# Fitting an antibody to a CheX-like domain

The surface this antibody covers is largely helical, with methionines and other nonpolar side chains lying among polar ones. It belongs to a chemotaxis phosphatase CheX-like domain-containing protein from Bacillota.

Target sequence: MDVKLINPFIDAIMNIMPQLGFQNVVKGKLSVGDQFVESKGITVLVGLTDQLRGNIAYNFTEATAMSIASKMMMGMPVATLDDLAQSAISELTNMVTGNAATRFEKDGLRVDISPPSLVVGEKFKLKVSSAKFLVVEMIADSLVIELNIGIE

Starting antibody Fv: VH: EVQLVESGGGLVQPGGSLRLSCAASGFSVSIFSMHWVRQAPGKGLEWVARINPYRGTTRYADSVKGRFTISADTSKNTAYLQMNSLRAEDTAVYYCARPYGFFPHLPEVLLYWGQGTLVTVSS VL: DIQMTQSPSSLSASVGDRVTITCRASQDITYRGIPGLAWYQQKPGKAPKLLIYWASNLQSGVPSRFSGSGSGTDFTLTISSLQPEDFATYYCQQSSDSSITFGQGTKVEIK

Backbone model:
């Protein structure tokens, strides 16, 4: 488990979230997960292939996802995780993962990413890795974005 | 602070070519769509082109289709408008603009504008 | 393409007057429940400035005397009490997946 493999994702969030209007973006808790993550409301799974292989799971509470979607949509109220809110969250994770992939390529590592897969609901278990994986909490204006990073 | 600065305008003969630049700061052109909007002297606003960096797509007004090409260079954080086969009716101030925020499948509104660059197409 | 028609093309008004400008789209411009309609102010020699987005939402920093209304094809910009700095040209704008179209403009002049 190489903690240097999480830095491109941290850097991607630190770059992207301020451009979407978030004023205070910081790294929070770093921890270790074991094989699975439990969805807290909506989870977006992205696969990595080529020279870096694995899965990234972006885990959000329903309230956090709705607040982020609202912010991305110029403050439009978001009352449910409808198709529009889900699309906003999916696009955010695609931006973050794509930015991280570009950062890996600058370090000489070719990485292909899959289209995002969304799971809506609580208490679903998603397999991130066959082994342990890194968990990083990123905090944007008090909203917690949990990254579950299973790269080998 | 978001800023857009256009350059490359000038006097050109009909049938000629010109390349406009829009230097961006305060954001990455790889994240947000970029637009060109023009205004002929004494006339209204006319949208010209859009590039969407995530979808890799471009869109053009019918009046410029086949003659103008919008592009972006992320290493220079700059958008471009290549204008070929210029006509007198292309004489205008050309603005670049960026929408507010990132809106999948929602109507775009143009929040940030440059000061414009004048293109004059005349013999 | 969706055509946008503003009315009137120009008007003369005094400070303190209530001003109403209309914009009609050639087809419904509602997208996912959101009207794809914005209003811009432009002063001579300056870039346009966003006033109203999605028909009725006031952009940050724009005075509350500006308001927008309407849906479907018919939209209105209202200035409740015209100020000296409001003498300008106003444009409506529609946005779709394929194109953006502006109205022809409404010039607001001092009487």
């Amino acid at each position: 488990m190489d903690v240097k493999l999480i830095n491109p994702f941290i850097d991607a969030i630190m770059n992207i979230m301020p451009q979407l209007g978030f004023q205070n973006v910081v790294k929070g808790k770093l921890s270790v997960g074991d094989q699975f993550v439990e969805s807290k409301g909506i989870t977006v799974l992205v696969g990595l292939t080529d020279q870096l292989r694995g899965n990234i799971a972006y885990n959000f509470t329903e309230a956090t996802a709705m607040s982020i979607a609202s912010k991305m949509m110029m403050g439009m109220p978001v009352a449910t995780l409808d198709d529009l809110a889900q699309s906003a969250i999916s696009e955010l994770t695609n931006m973050v993962t794509g930015n991280a992939a570009t950062r890996f390529e600058k370090d000489g590592l070719r990485v292909d990413i899959s289209p995002p897969s969304l799971v809506v609901g609580e208490k679903f278990k998603l397999k991130v890795s066959s082994a342990k994986f890194l968990v990083v909490e990123m905090i944007a204006d008090s909203l917690v974005i949990e990254l579950n990073i299973g790269i080998e | 602070e978001v800023q857009l600065v256009e350059s490359g305008g000038g006097l050109v003969q009909p049938g000629g070519s010109l390349r406009l630049s829009c230097a961006a700061s305060g954001f990455s052109v790889s994240i947000f769509s970029m637009h060109w909007v023009r205004q002929a002297p004494g006339k209204g606003l006319e949208w010209v082109a859009r590039i969407n960096p995530y979808r890799g797509t471009t869109r053009y007004a019918d009046s410029v289709k086949g003659r103008f090409t919008i592009s972006a260079d992320t290493s220079k954080n700059t958008a471009y408008l290549q204008m070929n086969s210029l006509r007198a009716e292309d004489t205008a101030v050309y603005y670049c603009a960026r929408p507010y925020g990132f809106f999948p499948h929602l109507p775009e509104v143009l929040l940030y504008w440059g000061q414009g660059t004048l293109v004059t197409v005349s013999s | 393409d969706i055509q946008m028609t503003q009315s009137p093309s120009s008007l003369s008004a005094s400070v303190g007057d209530r001003v109403t400008i209309t914009c009609r789209a050639s087809q419904d411009i509602t997208y996912r429940g959101i009207p794809g309609l914005a209003w811009y102010q432009q002063k001579p020699g300056k870039a346009p400035k966003l006033l109203i987005y999605w028909a009725s939402n006031l952009q940050s920093g724009v005075p509350s005397r500006f308001s927008g209304s309407g849906s479907g094809t018919d939209f209105t910009l209202t200035i409740s009490s015209l100020q000296p700095e409001d003498f300008a040209t106003y444009y409506c704008q529609q946005s779709s997946d394929s194109s953006i179209t502006f109205g022809q403009g409404t010039k607001v002049e001092i009487k």

Structures and outcomes alike are computed, with nothing measured in the laboratory. Numbering is sequential along each chain, and residues without a heavy-chain or light-chain label belong to the target. Each trial mutates the parent sequence, meaning the best design so far.

## Trial 1

Threonine goes in place of heavy-chain Ser28, whose backbone hydrogen-bonds to Gln19, and valine in place of heavy-chain Phe102, which rests against Glu91. Predicted binding rises, and both mutations are kept.

Threonine adds a hydrogen bond to Gln19. Valine meets Leu20 and Met72, plausibly better company for a hydrocarbon than glutamate, while heavy-chain Phe103 reaches Glu91. Either mutation could account for the gain.

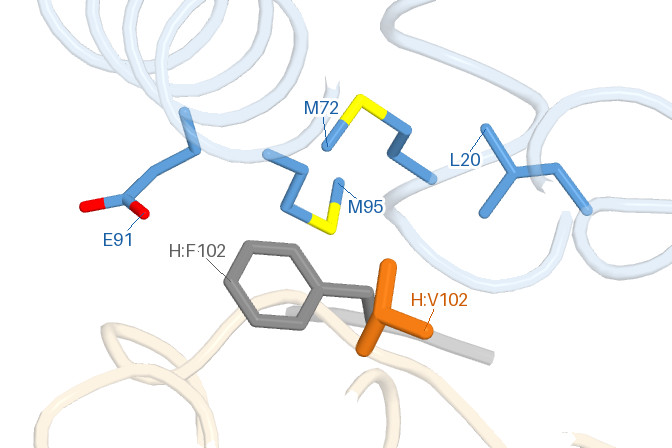
Valine in place of heavy-chain Phe102 near Leu20, Met72 and Glu91, with the old side chain gray, the new one orange and target residues blue. Throughout, dashed lines are the polar contacts of just the one model drawn; some don't hold up in repeat predictions, and the text doesn't count them.

## Trial 2

Leucine goes in place of heavy-chain His105, which grazes Ser87 and Glu91, and asparagine in place of light-chain Arg32, which contacts Leu84. The variant is predicted to outperform the parent sequence and replaces it.

Both new residues touch Leu84, although heavy-chain Val102 leaves Met72. Adding nonpolar contact and removing a charge beside Leu84 may both help.

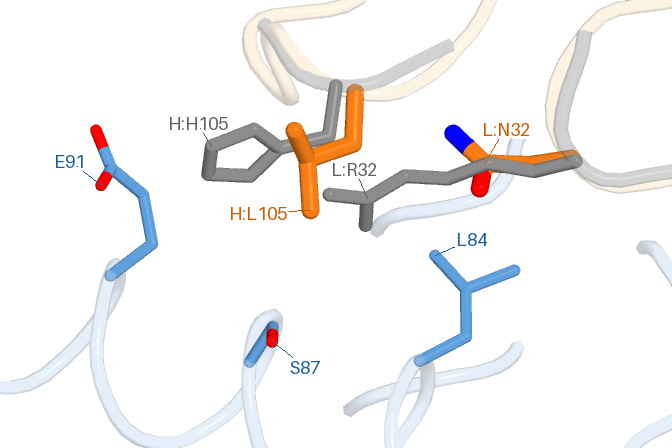
Leucine at heavy-chain 105 and asparagine at light-chain 32, with Leu84, Ser87 and Glu91.

## Trial 3

Arginine goes in place of heavy-chain Ile31, which lies against Ile16 and Gln19, and tryptophan in place of light-chain Asn32, beside Leu84. Modelled binding is far weaker than that of the parent sequence.

The complex cannot be placed reliably, so the new contacts are unknown. A charge near Ile16 or excess bulk near Leu84 might be responsible.

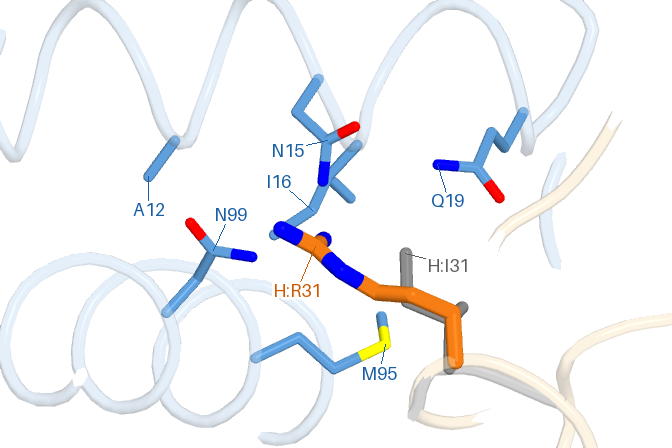
Arginine at heavy-chain 31, laid onto the earlier design's pose near Ile16, Gln19 and Met95.

## Trial 4

The same positions now receive leucine in place of heavy-chain Ile31 and tyrosine in place of light-chain Asn32. With these introduced, binding is expected to suffer.

Leucine keeps Ile16 but exchanges Gln19 for Met95, and tyrosine retains Leu84. Elsewhere, heavy-chain Arg55 loses its salt bridge to Glu91, heavy-chain Leu105 leaves Leu84, and light-chain Trp54 leaves Met76. The altered shapes may shift the whole fit.

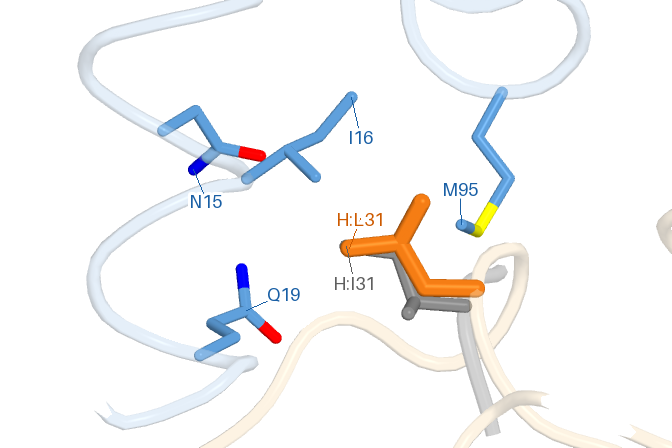
Leucine at heavy-chain 31, with Ile16, Gln19 and Met95.

## Trial 5

Arginine goes in place of heavy-chain Tyr54, which contacts Glu91 and Met95, and lysine in place of heavy-chain Tyr100, which contacts Met74. Predicted binding strength seems higher, and both mutations carry forward.

Arginine forms a salt bridge with Glu91 while still touching Met95, and lysine retains Met74, though light-chain Trp54 leaves Met76. Charge pairing is a possible explanation, but its effect cannot be separated from the lysine's.

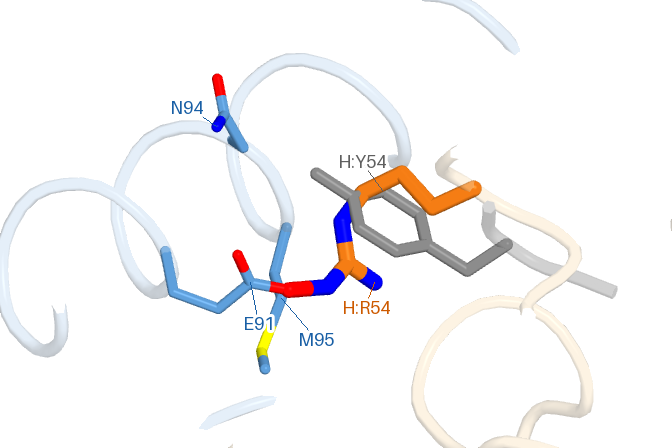
Arginine at heavy-chain 54, with Glu91, Asn94 and Met95.

## Trial 6

Isoleucine goes in place of heavy-chain Leu106, which contacts Met73, and proline in place of heavy-chain Val109, which has no consistent partner. Predicted binding stays about level, and the parent sequence stands.

Isoleucine preserves the nonpolar contact with Met73. Proline reaches Met74 and light-chain Trp54 regains Met76, but light-chain Tyr53 loses Met74, so gains and losses may cancel.

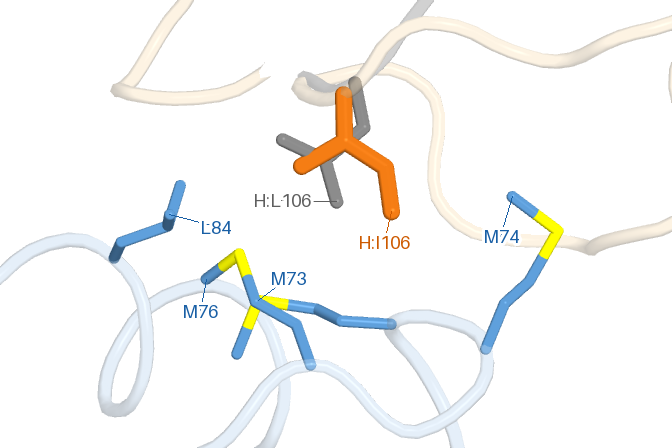
Isoleucine at heavy-chain 106, with Met73, Met74 and Leu84.

## Trial 7

Threonine goes in place of heavy-chain Phe103, which nestles among Met73, Leu84, Ser87 and Ala88, and glycine in place of heavy-chain Leu106, beside Met73. The variant is predicted to underperform the parent sequence by a wide margin.

Threonine only brushes Glu91, and glycine makes no lasting contact. Together they probably leave the nonpolar patch around Met73 uncovered.

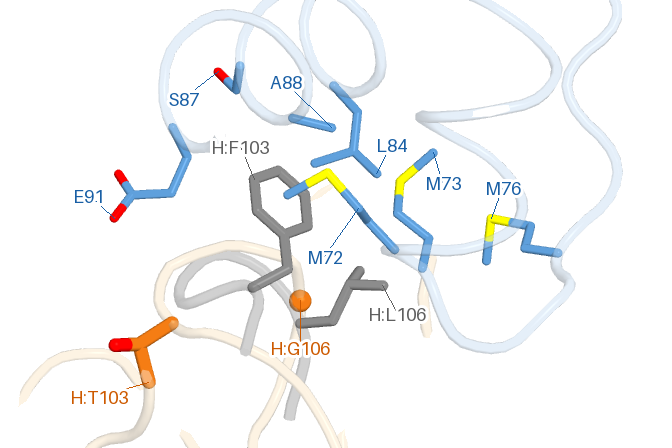
Threonine at heavy-chain 103 and glycine at heavy-chain 106, with Met73, Leu84, Ser87, Ala88 and Glu91.

## Trial 8

Tyrosine goes in place of heavy-chain Phe103, in that same patch, and isoleucine in place of light-chain Asn32, beside Leu84. Modelled binding is weaker than that of the parent sequence.

Isoleucine retains Leu84. Tyrosine keeps the ring's partners, adds Glu91, and hydrogen-bonds to Ser87 and the Leu84 backbone. These bonds may not repay the cost of stripping water from a hydroxyl.

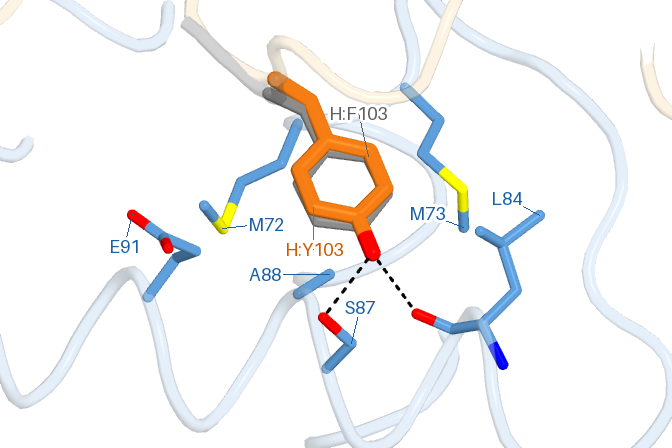
Tyrosine at heavy-chain 103, with Met73, Leu84, Ser87 and Ala88.

## Trial 9

Leucine goes in place of heavy-chain Phe32, which skims Gln19, and glycine in place of heavy-chain Arg55, a salt-bridge partner of Glu91. With these introduced, a large loss of binding is expected.

Leucine likewise skims Gln19, whereas glycine has no stable contact. The missing salt bridge is the likeliest cause, though leucine could also disturb its own loop.

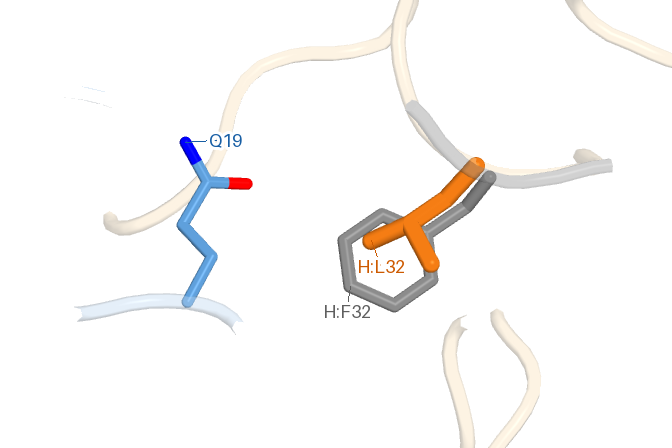
Leucine at heavy-chain 32, with Gln19.

## Trial 10

Methionine goes in place of heavy-chain Arg54, which pairs with Glu91 and touches Met95, and tyrosine in place of light-chain Asn32, beside Leu84. Predicted binding strength seems level with the parent sequence, which is retained.

Methionine lies against Asn94 and Met95, and tyrosine against Leu84. This salt bridge therefore appears dispensable. Tolerance of the tyrosine also points toward the leucine as the problem in trial 4.

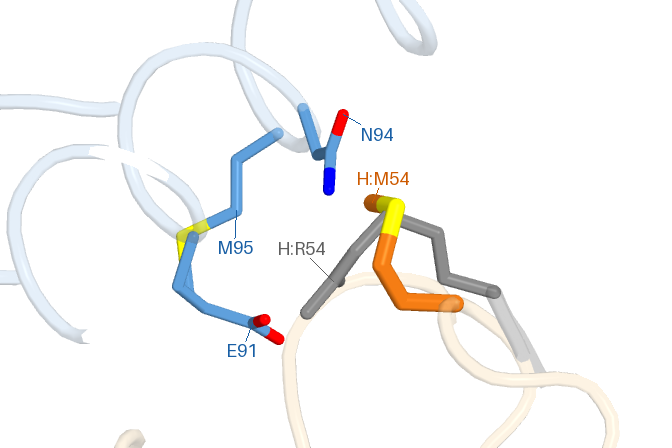
Methionine at heavy-chain 54, with Glu91, Asn94 and Met95.

## Trial 11

Leucine goes in place of both heavy-chain Phe27, which grazes Gln19, and heavy-chain Phe103, in the patch by Met73 and Leu84. Predicted binding drops.

Heavy-chain Leu27 still grazes Gln19. Heavy-chain Leu103 keeps Met73 and Ala88 but trades Leu84 and Ser87 for Met72 and Glu91. It may span the patch less well than a flat ring, although either mutation could contribute.

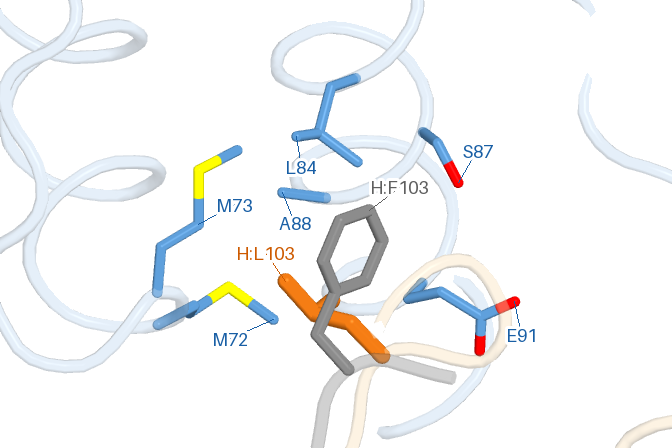
Leucine at heavy-chain 103, with Met72, Met73, Ala88 and Glu91.

## Trial 12

The same positions receive histidine in place of heavy-chain Phe27 and tyrosine in place of heavy-chain Phe103. The variant is predicted to underperform the parent sequence.

Histidine remains marginal at Gln19. Tyrosine keeps the ring's contacts and hydrogen-bonds to the backbone of Leu84 and Ala88. Both variants with this tyrosine fall short, suggesting an unwelcome hydroxyl, though neither tests it alone.

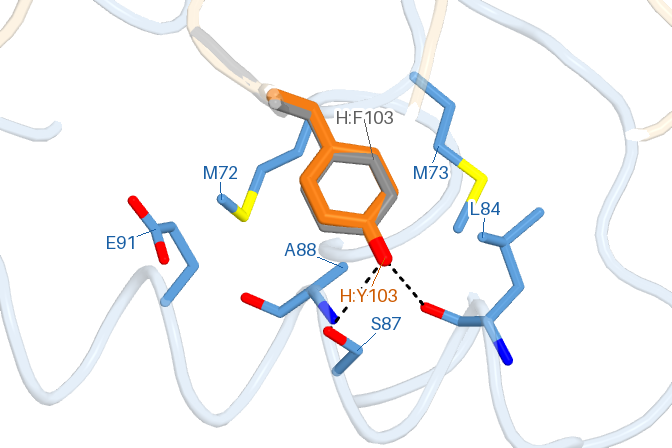
Tyrosine at heavy-chain 103, with Leu84, Ser87 and Ala88.

## Trial 13

Phenylalanine goes in place of heavy-chain Val102, now against Leu20 and Met95, and valine in place of heavy-chain Phe103, by Met73 and Leu84. Modelled binding is far weaker than that of the parent sequence.

The relocated ring adds Met72, but the new valine reaches only Met73. Although heavy-chain Leu106 gains Leu84, the exchange probably leaves the patch underfilled.

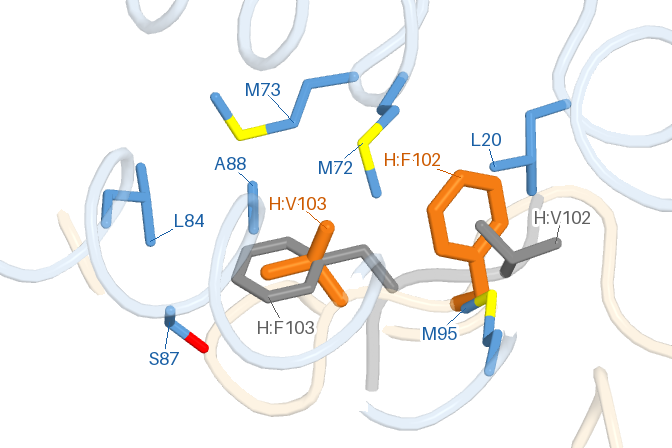
Phenylalanine at heavy-chain 102 and valine at heavy-chain 103, with Leu20, Met73, Leu84 and Met95.

## Trial 14

Threonine goes in place of heavy-chain Gly101, which brushes Met74, and leucine in place of light-chain Tyr53, a framework residue against Met74. With these introduced, binding is expected to suffer greatly.

Both new residues contact Met74, while light-chain Asn32 loses Leu84 and light-chain Trp54 gains Met76. These contacts explain little, but the loop may need glycine's backbone freedom.

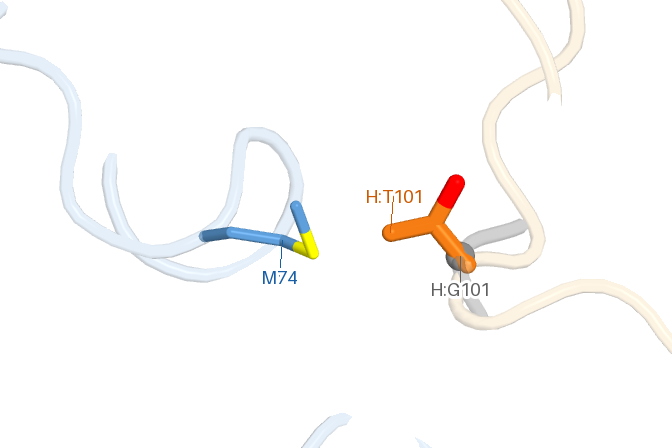
Threonine at heavy-chain 101, with Met74.

## Trial 15

Tryptophan goes in place of heavy-chain Phe32, which skims Gln19, and glycine in place of heavy-chain Arg54, a partner of Glu91 and Met95. Predicted binding strength seems about level, so the parent sequence stays.

Tryptophan lies against Gln19 and hydrogen-bonds to it, while glycine loses touch with the target. Either the gain offsets the loss, or this arginine contributes little.

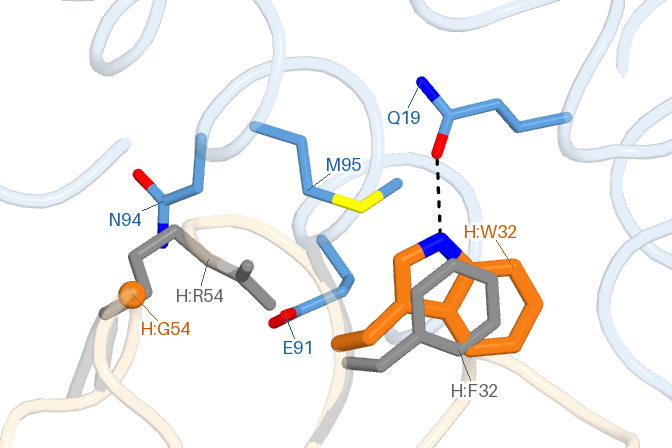
Tryptophan at heavy-chain 32 and glycine at heavy-chain 54, with Gln19, Glu91 and Met95.

## Trial 16

Leucine goes in place of heavy-chain Lys100, beside Met74, and isoleucine in place of heavy-chain Val102, against Leu20 and Met95. Predicted binding drops.

Both keep their partners, and isoleucine adds Met72, so the contacts do not explain the decline. Crowding or the lost positive charge might matter.

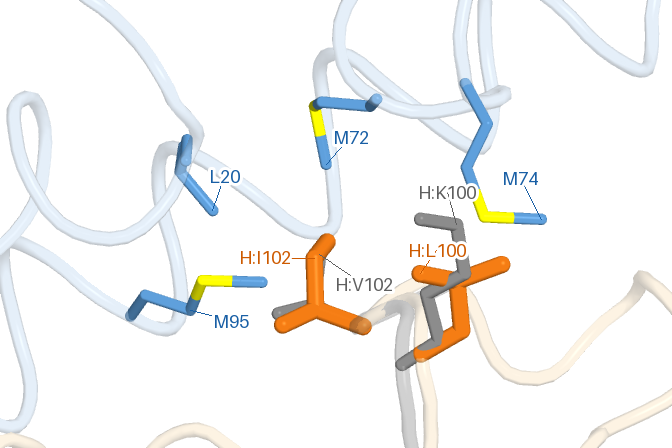
Leucine at heavy-chain 100 and isoleucine at heavy-chain 102, with Leu20, Met72, Met74 and Met95.

## Trial 17

Leucine goes in place of heavy-chain Phe27, at the edge of Gln19, and serine in place of heavy-chain Arg54, beside Glu91 and Met95. The variant is predicted to underperform the parent sequence badly.

Serine hydrogen-bonds to Glu91 and, through its backbone, to Asn94, while leucine still grazes Gln19. Since methionine and glycine are tolerated at heavy-chain 54, the lost salt bridge is an insufficient explanation. Heavy-chain Phe27 may support its loop, as every variant replacing it fares worse.

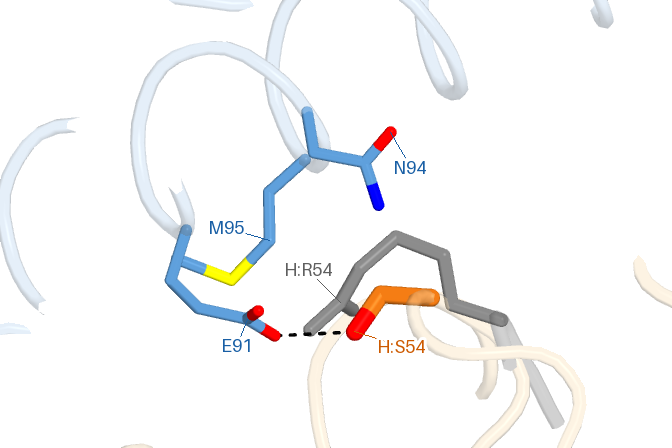
Serine at heavy-chain 54, with Glu91, Asn94 and Met95.

## The resulting design

The best design combines the mutations of trials 1, 2 and 5. It is predicted to bind far better than the starting antibody, with a confidently modelled interface.

Final sequence: VH: EVQLVESGGGLVQPGGSLRLSCAASGFTVSIFSMHWVRQAPGKGLEWVARINPRRGTTRYADSVKGRFTISADTSKNTAYLQMNSLRAEDTAVYYCARPKGVFPLLPEVLLYWGQGTLVTVSS VL: DIQMTQSPSSLSASVGDRVTITCRASQDITYNGIPGLAWYQQKPGKAPKLLIYWASNLQSGVPSRFSGSGSGTDFTLTISSLQPEDFATYYCQQSSDSSITFGQGTKVEIK

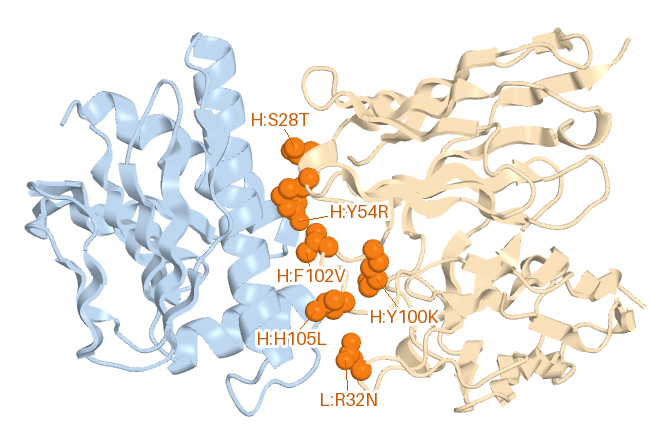
The final complex, with the target pale blue, the binder pale orange and side chains differing from the start as orange spheres.

## What the target wants

The predictions favor a nonpolar third heavy-chain loop: phenylalanine at 103 among Met73, Leu84, Ser87 and Ala88, compact valine at 102 against Leu20 and Met95, leucine at 105 against Leu84, and leucine or isoleucine at 106 against Met73. Heavy-chain Lys100 and light-chain Tyr53 and Trp54 cover Met74.

Around this core, they favor heavy-chain Thr28 hydrogen-bonding to Asn15 and Gln19, heavy-chain Ile31 against Ile16, and heavy-chain Arg55 paired with Glu91. Heavy-chain 54 and light-chain 32 appear more permissive.

Because the mutations come in pairs, individual assignments remain inferences. The predictions argue against shrinking heavy-chain Phe103 or giving it a hydroxyl, and against replacing heavy-chain Phe27, Ile31, Arg55 or Gly101, or light-chain Tyr53. Extra contacts or hydrogen bonds alone do not ensure stronger predicted binding.